Client: Which surface of my target, the AP complex subunit sigma from Hamiltosporidium, does this minibinder cover?

The target sequence is MILKILGFNRKKEIRITRTYFKISIDDKTIIKEILLLKEPDKIIKKEKFTILFEKFASIILCFVVDNSENLFYISNAMNTFVIVLDKYFKRVCELNLIYSFDKVHYLLDNYICNGKVIETDEITILNKMNIFQEKILNEKY

The starting binder is MESREERRRRLRELRERALEKAREVYSPEGYEAEKRALENSYRLMEAALENGRRDRARSMVRMVEQIVEVIKLPEKDRATLAFLRAQLD

Predicted starting complex, target first:
């Protein structure tokens, strides 16, 4: 299970957030621990959960998962998110995450449901975003 | 400098070694999930390279390196990952 998703910048400002299940650690603590590591580390193992993190678009993306998860499966979900954002925004940047917050979170909802990955094909996810955007523009949502 | 095809071949070799190790660690059901996950990891790396994003491919290789430390792959497989990462720099 994916428990929580965070995206934050070096000033600790949150750009992406989803909580699927309650965890014993708060966002401020997660952010602090990741910023202390900085180096080549991408994984923090805890007693009850594991944190995977990596950098893109001048932010740090973090997935908090229970310890039963296949870490390759989770890393693929993280990479899929970044790849789709990058294709959608044509080289995603932090301003895209700020000004298109609703679209970014719509992307998460297209392939992650209740902490489970329900779609793994980045092209399918991207197509759903493009169709949804066209529908919104036509209906003025 | 190693060709793009030689780099892809070495990625496939690393995948096969990682799948052999995963077979030792996971149940038969877990092994198939591991195999699909690794296949998708390499597909995403190739997609990033084809999109001109060497930085993302490098980050993906580094993430795989961190994961294989958790499952304790043999040292020569870790060295192969380090070599592939260097080719993406």
């Amino acid at each position: 299970m994916i428990l929580k998703i965070l995206g934050f910048n070096r000033k600790k400002e949150i750009r992406i957030t989803r909580t699927y299940f309650k965890i014993s650690i708060d966002d401020k603590t997660i952010i602090k621990e990741i910023l202390l590591l900085k180096e080549p580390d991408k994984i923090i193992k805890k007693e009850k959960f594991t944190i995977l993190f990596e950098k893109f678009a001048s932010i740090i993306l973090c997935f908090v998962v229970d310890n039963s998860e296949n870490l390759f499966y989770i890393s693929n979900a993280m990479n899929t998110f970044v790849i789709v954002l990058d294709k959608y925004f044509k080289r995603v940047c932090e301003l895209n995450l700020i000004y298109s917050f609703d679209k970014v979170h719509y992307l998460l909802d297209n392939y992650i449901c209740n902490g489970k990955v329900i779609e793994t094909d980045e092209i399918t996810i991207l197509n759903k975003m493009n169709i949804f955007q066209e529908k919104i523009l036509n209906e003025k949502y | 400098m190693e060709s793009r095809e030689e780099r892809r071949r070495r990625l496939r070799e690393l995948r096969e070694r990682a799948l052999e190790k995963a077979r030792e660690v996971y149940s038969p059901e877990g092994y198939e999930a591991e195999k699909r996950a690794l296949e998708n990891s390499y597909r995403l790396m190739e997609a990033a390279l084809e999109n001109g994003r060497r930085d993302r491919a490098r980050s993906m290789v580094r993430m795989v390196e961190q994961i294989v430390e958790v499952i304790k792959l043999p040292e020569k497989d870790r060295a192969t990952l380090a070599f592939l990462r260097a080719q993406l720099d």

Consultant: Its second and third helices cover the target's helical face from Leu71 to Asp86 and the neighbouring strands around Ile43 and Glu54. Every structure and effect here is predicted, and none comes from measurement.

Client: Call the best design so far the reference, beginning with that one, and make each set of binder mutations on it. Are Ala33Leu, Asn51Gln and Arg56Leu together harmful or helpful?

Consultant: Neither, apparently, so the predictions leave the reference unchanged. Leu56 still touches target Val82 but gives up arginine's salt bridge to target Asp86. Gln51 now hydrogen-bonds to that aspartate, perhaps compensating, while Leu33 finds no steady partner.

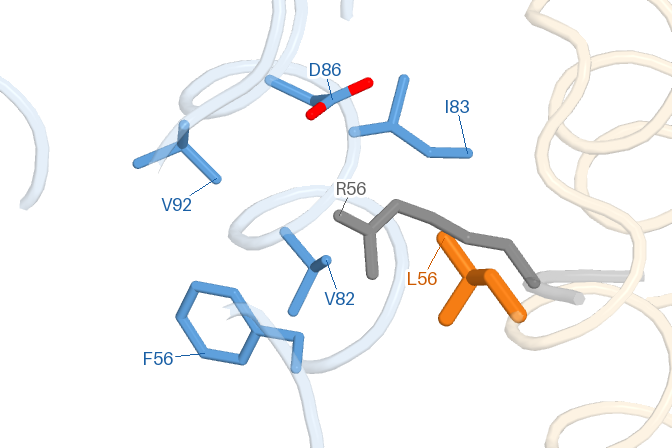
Arg56Leu near target Val82, Ile83 and Asp86, with the old side chain gray, the new one orange and target residues blue. Each close-up shows one of several predicted models, with close polar atoms joined by dashes; some don't hold up in repeat predictions, and the text doesn't count them.

Client: In which direction does Met45Leu push binding?

Consultant: Upward, in the prediction, and this becomes the reference. Neither side chain, in the second helix, steadily touches the target, so the effect is probably indirect. Elsewhere, binder Arg43 gains a hydrogen bond to the backbone of target Thr120, and binder Arg56 a salt bridge to target Glu54.

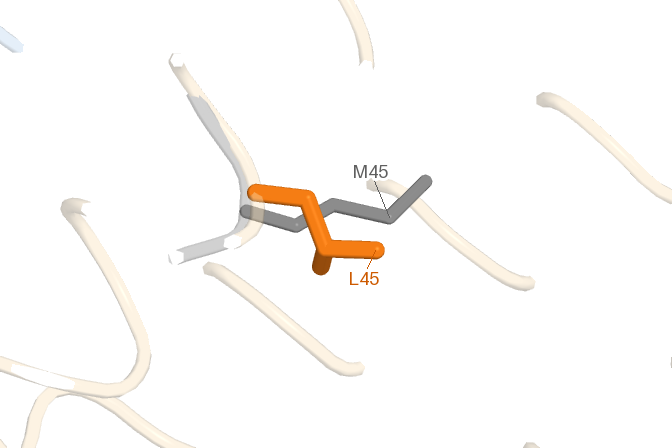
Met45Leu, with no target residue close enough to be drawn.

Client: Would you expect Ile67Phe to destabilise the complex?

Consultant: Yes, it is likely destabilised severely, with no reliable placement of the binder. Ile67, in the third helix, nestles against target Ile43, Leu71 and Phe72. A rigid aromatic ring is probably too bulky for that hydrophobic patch.

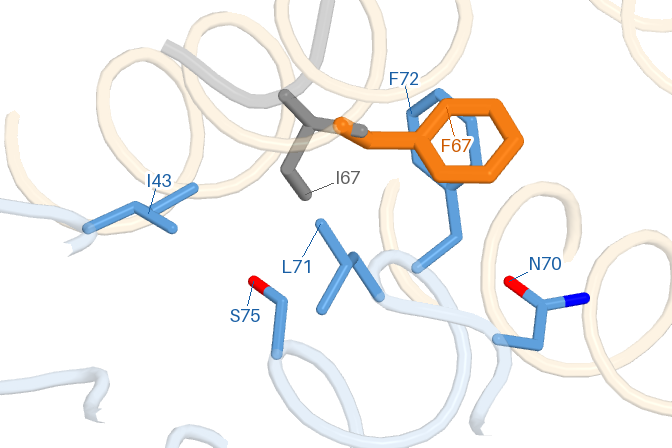
Ile67Phe laid onto the earlier design's pose, near target Ile43, Leu71 and Phe72.

Client: With Leu44Gln, would you call the binder stronger or weaker?

Consultant: Weaker, as modelled. Leu44, in the second helix, rests against target Asn76 and Ile83. Glutamine hydrogen-bonds to target Asn76, Asn79 and Thr80 but loses Ile83, and binder Arg43 and Arg56 lose salt bridges. Polar groups must shed water to make such bonds, which may repay less than the hydrophobic contact did.

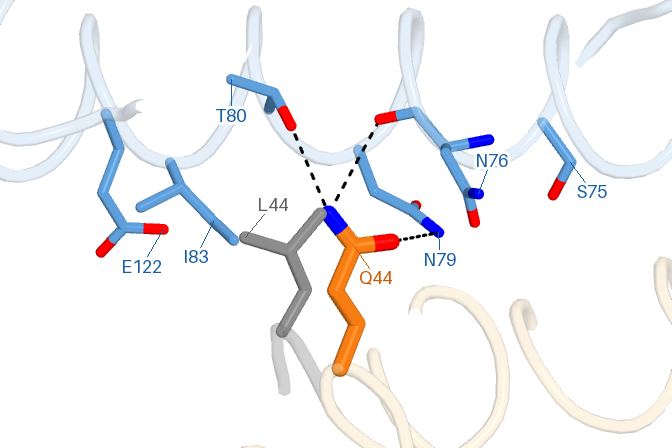
Leu44Gln among target Asn76, Asn79, Thr80 and Ile83.

Client: Do Glu34Met, Asn40Ala and Met60Ile give better affinity than the reference?

Consultant: No, far poorer predicted affinity, and the binder's position becomes uncertain. In the reference, Glu34 hydrogen-bonds to target Asn70, Asn40 lies against target Asn76, and Met60 against target Asn79. All are changed at once, so I cannot single one out.

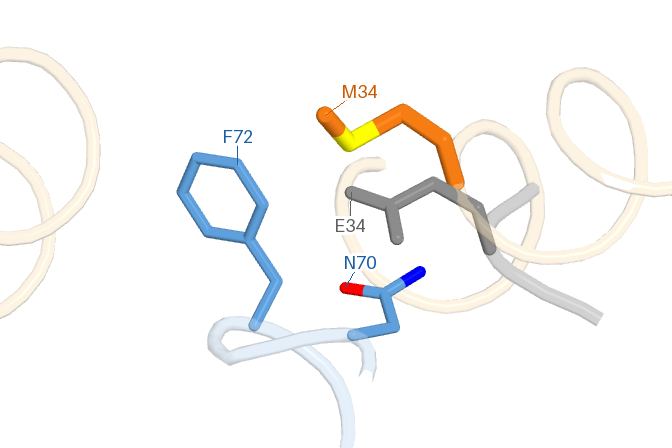
Glu34Met beside target Asn70 and Phe72.

Client: Is the combination of Leu38Trp, Arg53Asn and Gln66Trp harmful or helpful?

Consultant: Very harmful, apparently, with no dependable complex predicted. Arg53, in a loop, gives up the charge that pairs with target Asp86. Gln66 hydrogen-bonds to the backbone of target Ile43, where tryptophan may fit badly. Leu38 has no steady target contact in this reference, and any of these mutations could be responsible.

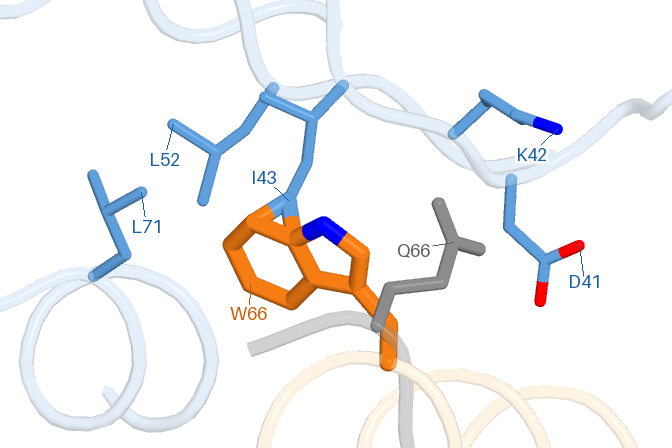
Gln66Trp near target Asp41, Lys42 and Ile43.

Client: Which way do Tyr26Leu, Arg53Asn and Arg62Gly push binding?

Consultant: Steeply downward in the prediction, with no trustworthy binding mode. Tyr26 has no steady target contact and Arg62 only grazes target Pro40, although glycine could loosen the third helix. Losing Arg53's salt bridge to target Asp86 is again a suspect, but that mutation is not tested alone.

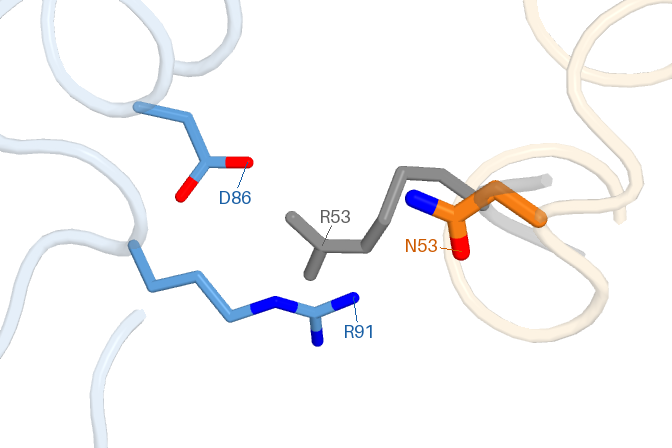
Arg53Asn laid onto the earlier design's pose, beside target Asp86 and Arg91.

Client: Would you expect Ala18Lys, Ser41Thr and Arg43Val to destabilise the complex?

Consultant: No, it is likely stabilised, and all three join Leu45 in the new reference. Lys18 reaches from the first helix to target Glu119, which alanine does not. Thr41 keeps serine's hydrogen bond to target Asn76, while Val43 surrenders arginine's links to target Thr120 and Glu122. Binder Met60 also regains contact with target Ile83. This design alone cannot apportion the credit.

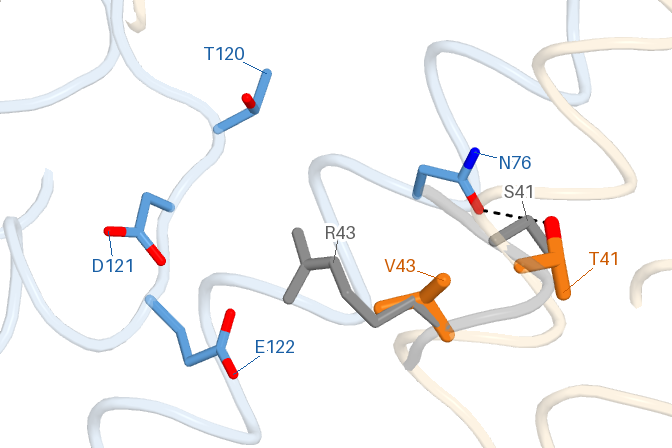
Arg43Val and Ser41Thr near target Asn76, Thr120, Asp121 and Glu122.

Client: Does Met63Ser make a stronger or a weaker binder?

Consultant: A much weaker one, by prediction, with no convincing docked arrangement. Met63 extends from the third helix onto target Ile43. Serine is short and polar, so it probably leaves that hydrophobic strand residue poorly covered.

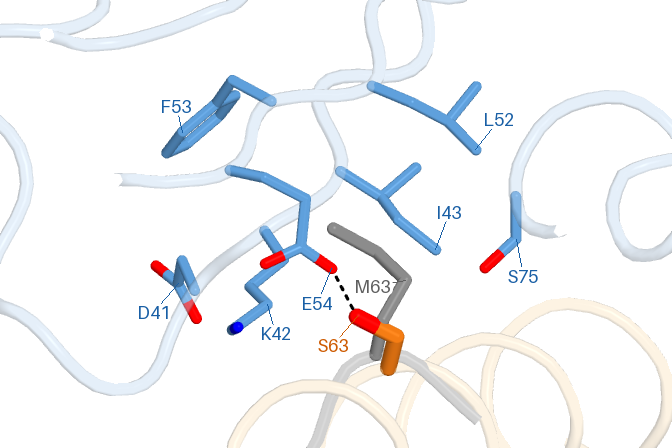
Met63Ser facing target Lys42, Ile43 and Leu52.

Client: Does Leu44Asn improve on the reference's affinity?

Consultant: No, predicted affinity is poorer, and the binder shifts. Where leucine lies against target Asn76 and Ile83, asparagine only brushes Asn76 and Asn79. Binder Met60 loses target Ile83 too. Both amides tried here forfeit that isoleucine, suggesting the position needs a hydrophobic side chain.

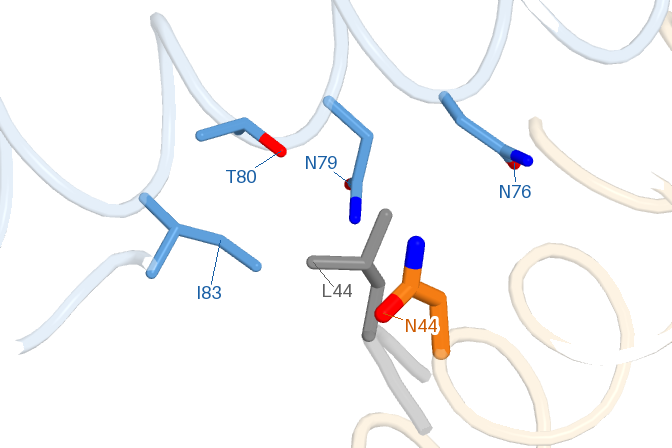
Leu44Asn near target Asn76, Asn79 and Ile83.

Client: Are Leu19Phe, Arg56Lys and Leu73Met harmful or helpful?

Consultant: Very harmful, apparently, and the predicted placement is unreliable. In the reference, Leu19 touches target Ile118, Arg56 pairs with target Glu54 while lying on Val82, and Leu73 skims target Phe72. The mutations preserve charge or hydrophobicity, so shape may matter, but the contacts identify no culprit.

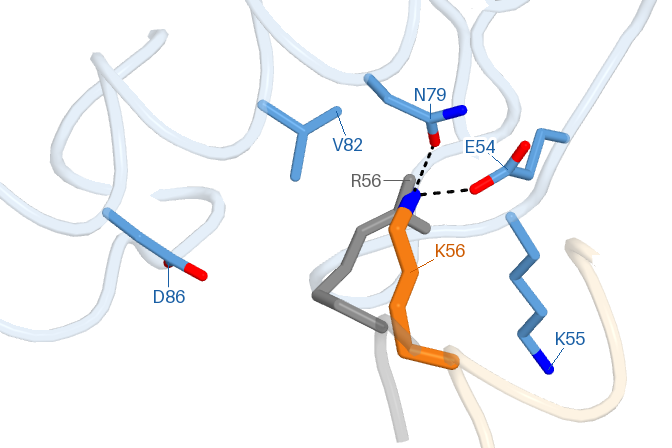
Arg56Lys near target Glu54, Val82 and Asp86.

Client: Where does Arg56Gln push binding?

Consultant: Far downward, as computed. Glutamine keeps the contact with target Val82 but cannot form the salt bridge to target Glu54. The binder moves, and its Glu34 and Leu38 lose target Phe72. Charge may not be the whole explanation, since leucine is tolerated here in an earlier design with other mutations. Leucine may simply suit Val82 better than a polar amide does.

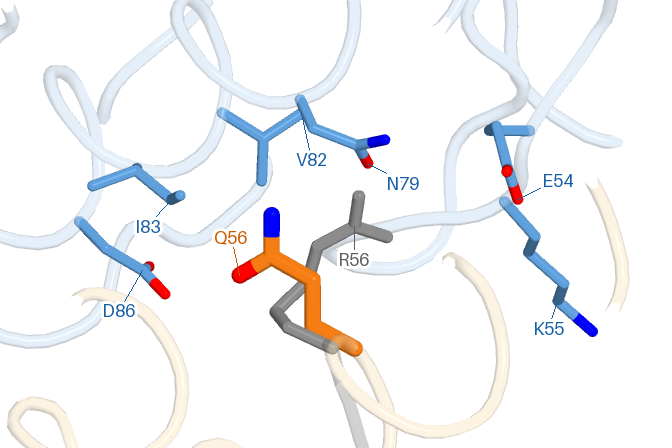
Arg56Gln near target Glu54, Val82 and Asp86.

Client: Would you expect Leu73Ile to destabilise the complex?

Consultant: Yes, it is likely destabilised greatly. This loop residue loses its faint touch on target Phe72, and binder Val70 loses contact with target Ile43. Those small differences hardly explain the size of the drop, though branching next to the backbone might disturb the end of the third helix.

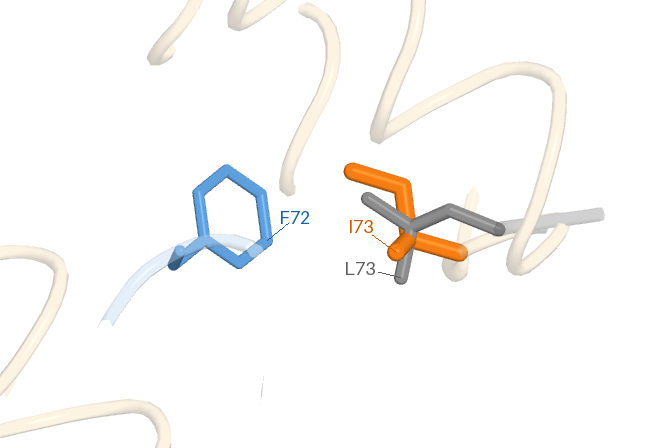
Leu73Ile beside target Phe72.

Client: With Leu19Arg, is the binder stronger or weaker?

Consultant: Stronger, in the prediction, and it becomes the reference. Position 19 trades a hydrophobic contact with target Ile118 for a salt bridge to target Asp121. Binder Lys18 also gains a salt bridge to target Glu122 and a hydrogen bond to the backbone of Thr120. Positive charge on the first helix seems to suit this acidic stretch.

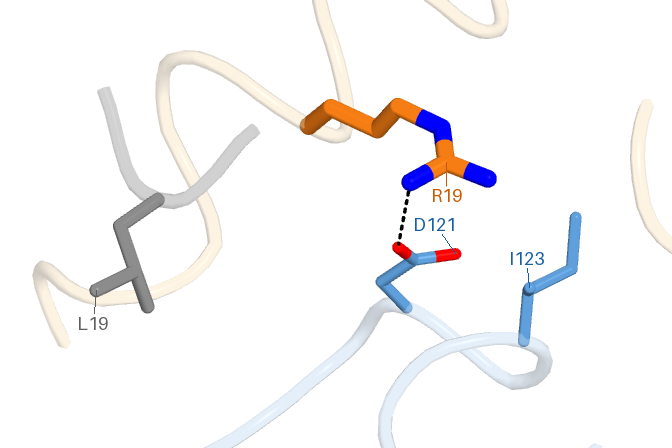
Leu19Arg near target Asp121 and Ile123, with the old binder laid onto the new pose.

Client: Does Thr41Ser give better affinity than this reference has?

Consultant: No, much poorer predicted affinity. Both side chains hydrogen-bond to target Asn76, yet binder Arg19 loses its salt bridge to target Asp121. Threonine's methyl group may help hold the helices in position. This reversal suggests that Thr41 contributes in its own right, at least in this reference.

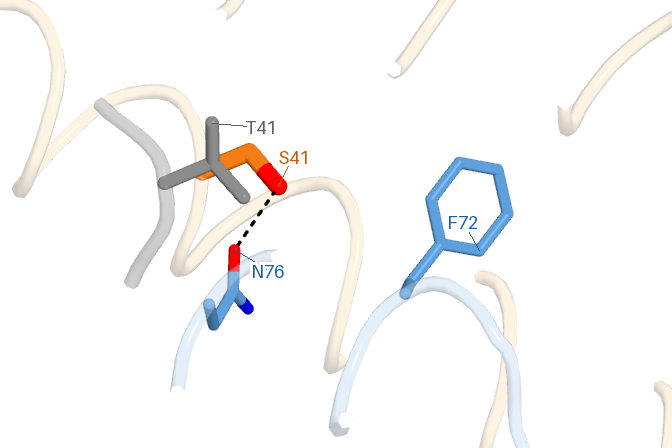
Thr41Ser near target Phe72 and Asn76.

Client: On the current reference, is Ile67Phe harmful or helpful?

Consultant: Very harmful, apparently, with no credible complex predicted. Ile67 still sits against target Ile43, Leu71 and Phe72, and the added contacts on the first helix do not seem to offset a poor fit there.

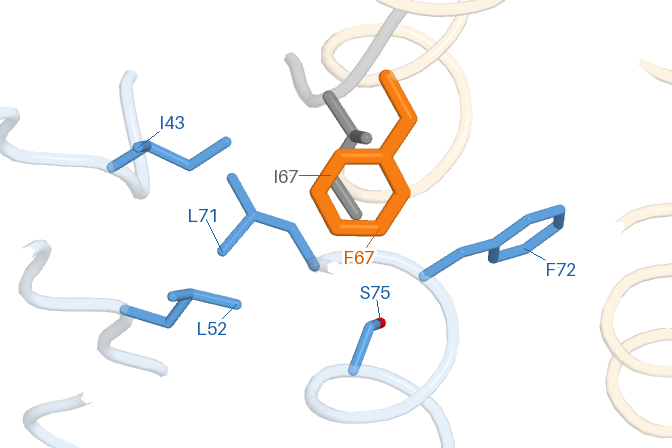
Ile67Phe among target Ile43, Leu52, Leu71 and Phe72.

Client: In which direction do Ala33Lys, Ser59Arg and Ile67Phe together push binding?

Consultant: Sharply downward in the prediction, leaving the binder's placement unresolved. In the reference, Ala33's backbone hydrogen-bonds to target Tyr73, and Ser59 just reaches target Glu54. Phe67 causes such a drop alone, so we learn little about its companions.

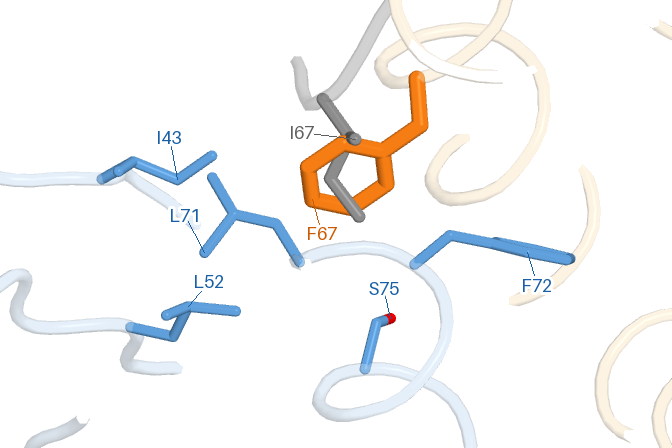
Ile67Phe near target Ile43, Leu71 and Phe72.

Client: Would you expect Ala33Lys, Thr41Ser and Ile67Phe to destabilise the complex?

Consultant: Yes, it is likely destabilised badly, again without a reliable arrangement. Ser41, facing target Asn76, and Phe67, facing target Leu71 and Phe72, are each unfavorable alone. Any effect of Lys33 beside target Tyr73 is masked.

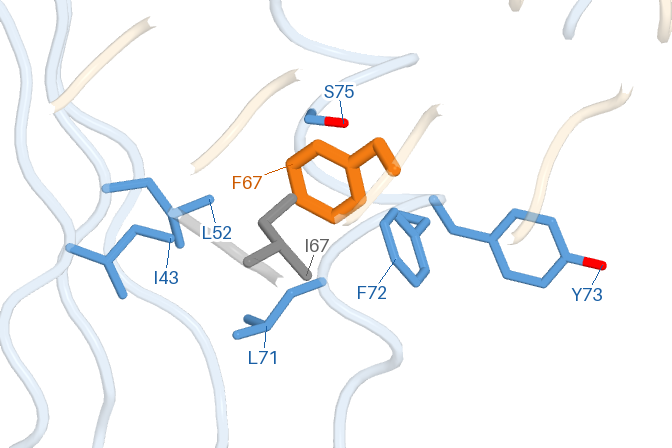
Ile67Phe laid onto the earlier design's pose, near target Ile43, Leu71, Phe72 and Tyr73.

Client: With Ser59Arg alone, would you call the binder stronger or weaker?

Consultant: Weaker, as modelled. Serine makes only glancing contact with target Glu54. Arginine reaches target Lys55 and brings its positive charge close to target Lys42, so repulsion is a plausible cause. Binder Lys18 also loses its hydrogen bond to target Thr120.

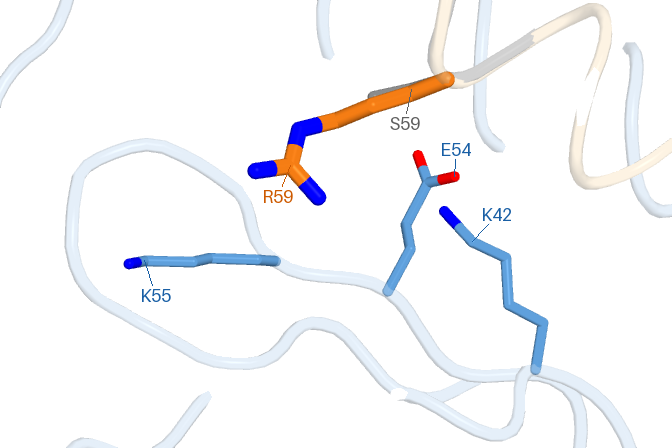
Ser59Arg near target Lys42, Glu54 and Lys55.

Client: Which design is best overall?

Consultant: The one combining Ala18Lys, Leu19Arg, Ser41Thr, Arg43Val and Met45Leu. It is predicted to bind far better than the starting design, and its modelled interface is confident.

Its sequence is MESREERRRRLRELRERKREKAREVYSPEGYEAEKRALENTYVLLEAALENGRRDRARSMVRMVEQIVEVIKLPEKDRATLAFLRAQLD

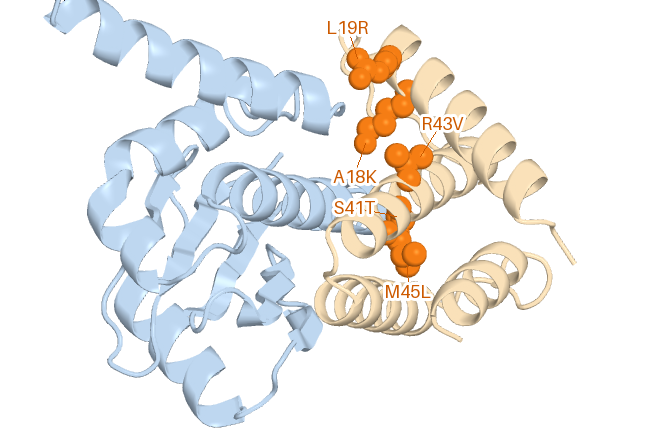
The whole final complex, with the target pale blue, the binder pale orange and side chains that differ from the start as orange spheres.

Client: What does this target want from a binder?

Consultant: The predictions favor a closely fitted hydrophobic centre. Binder Met63 and Ile67 cover target Ile43, with Ile67 also meeting Leu71 and Phe72, and binder Leu44 and Met60 cover target Ile83. Beside them, threonine is preferred to serine at binder position 41 for the hydrogen bond to target Asn76. Leucine is favored at binder positions 45 and 73, despite little or no direct contact.

Around that centre, they favor positive side chains facing acidic ones. Binder Arg15 and Lys18 pair with target Glu122, Arg19 with target Asp121, Arg56 with target Glu54, and Arg53 with target Asp86. Among these, single mutations support only Arg19 and Arg56.

They disfavor phenylalanine at binder position 67, serine at 63, amides at 44, glutamine at 56 and isoleucine at 73. Added positive charge also needs the right neighbours, as arginine at 59 is predicted to weaken binding beside the target's lysines.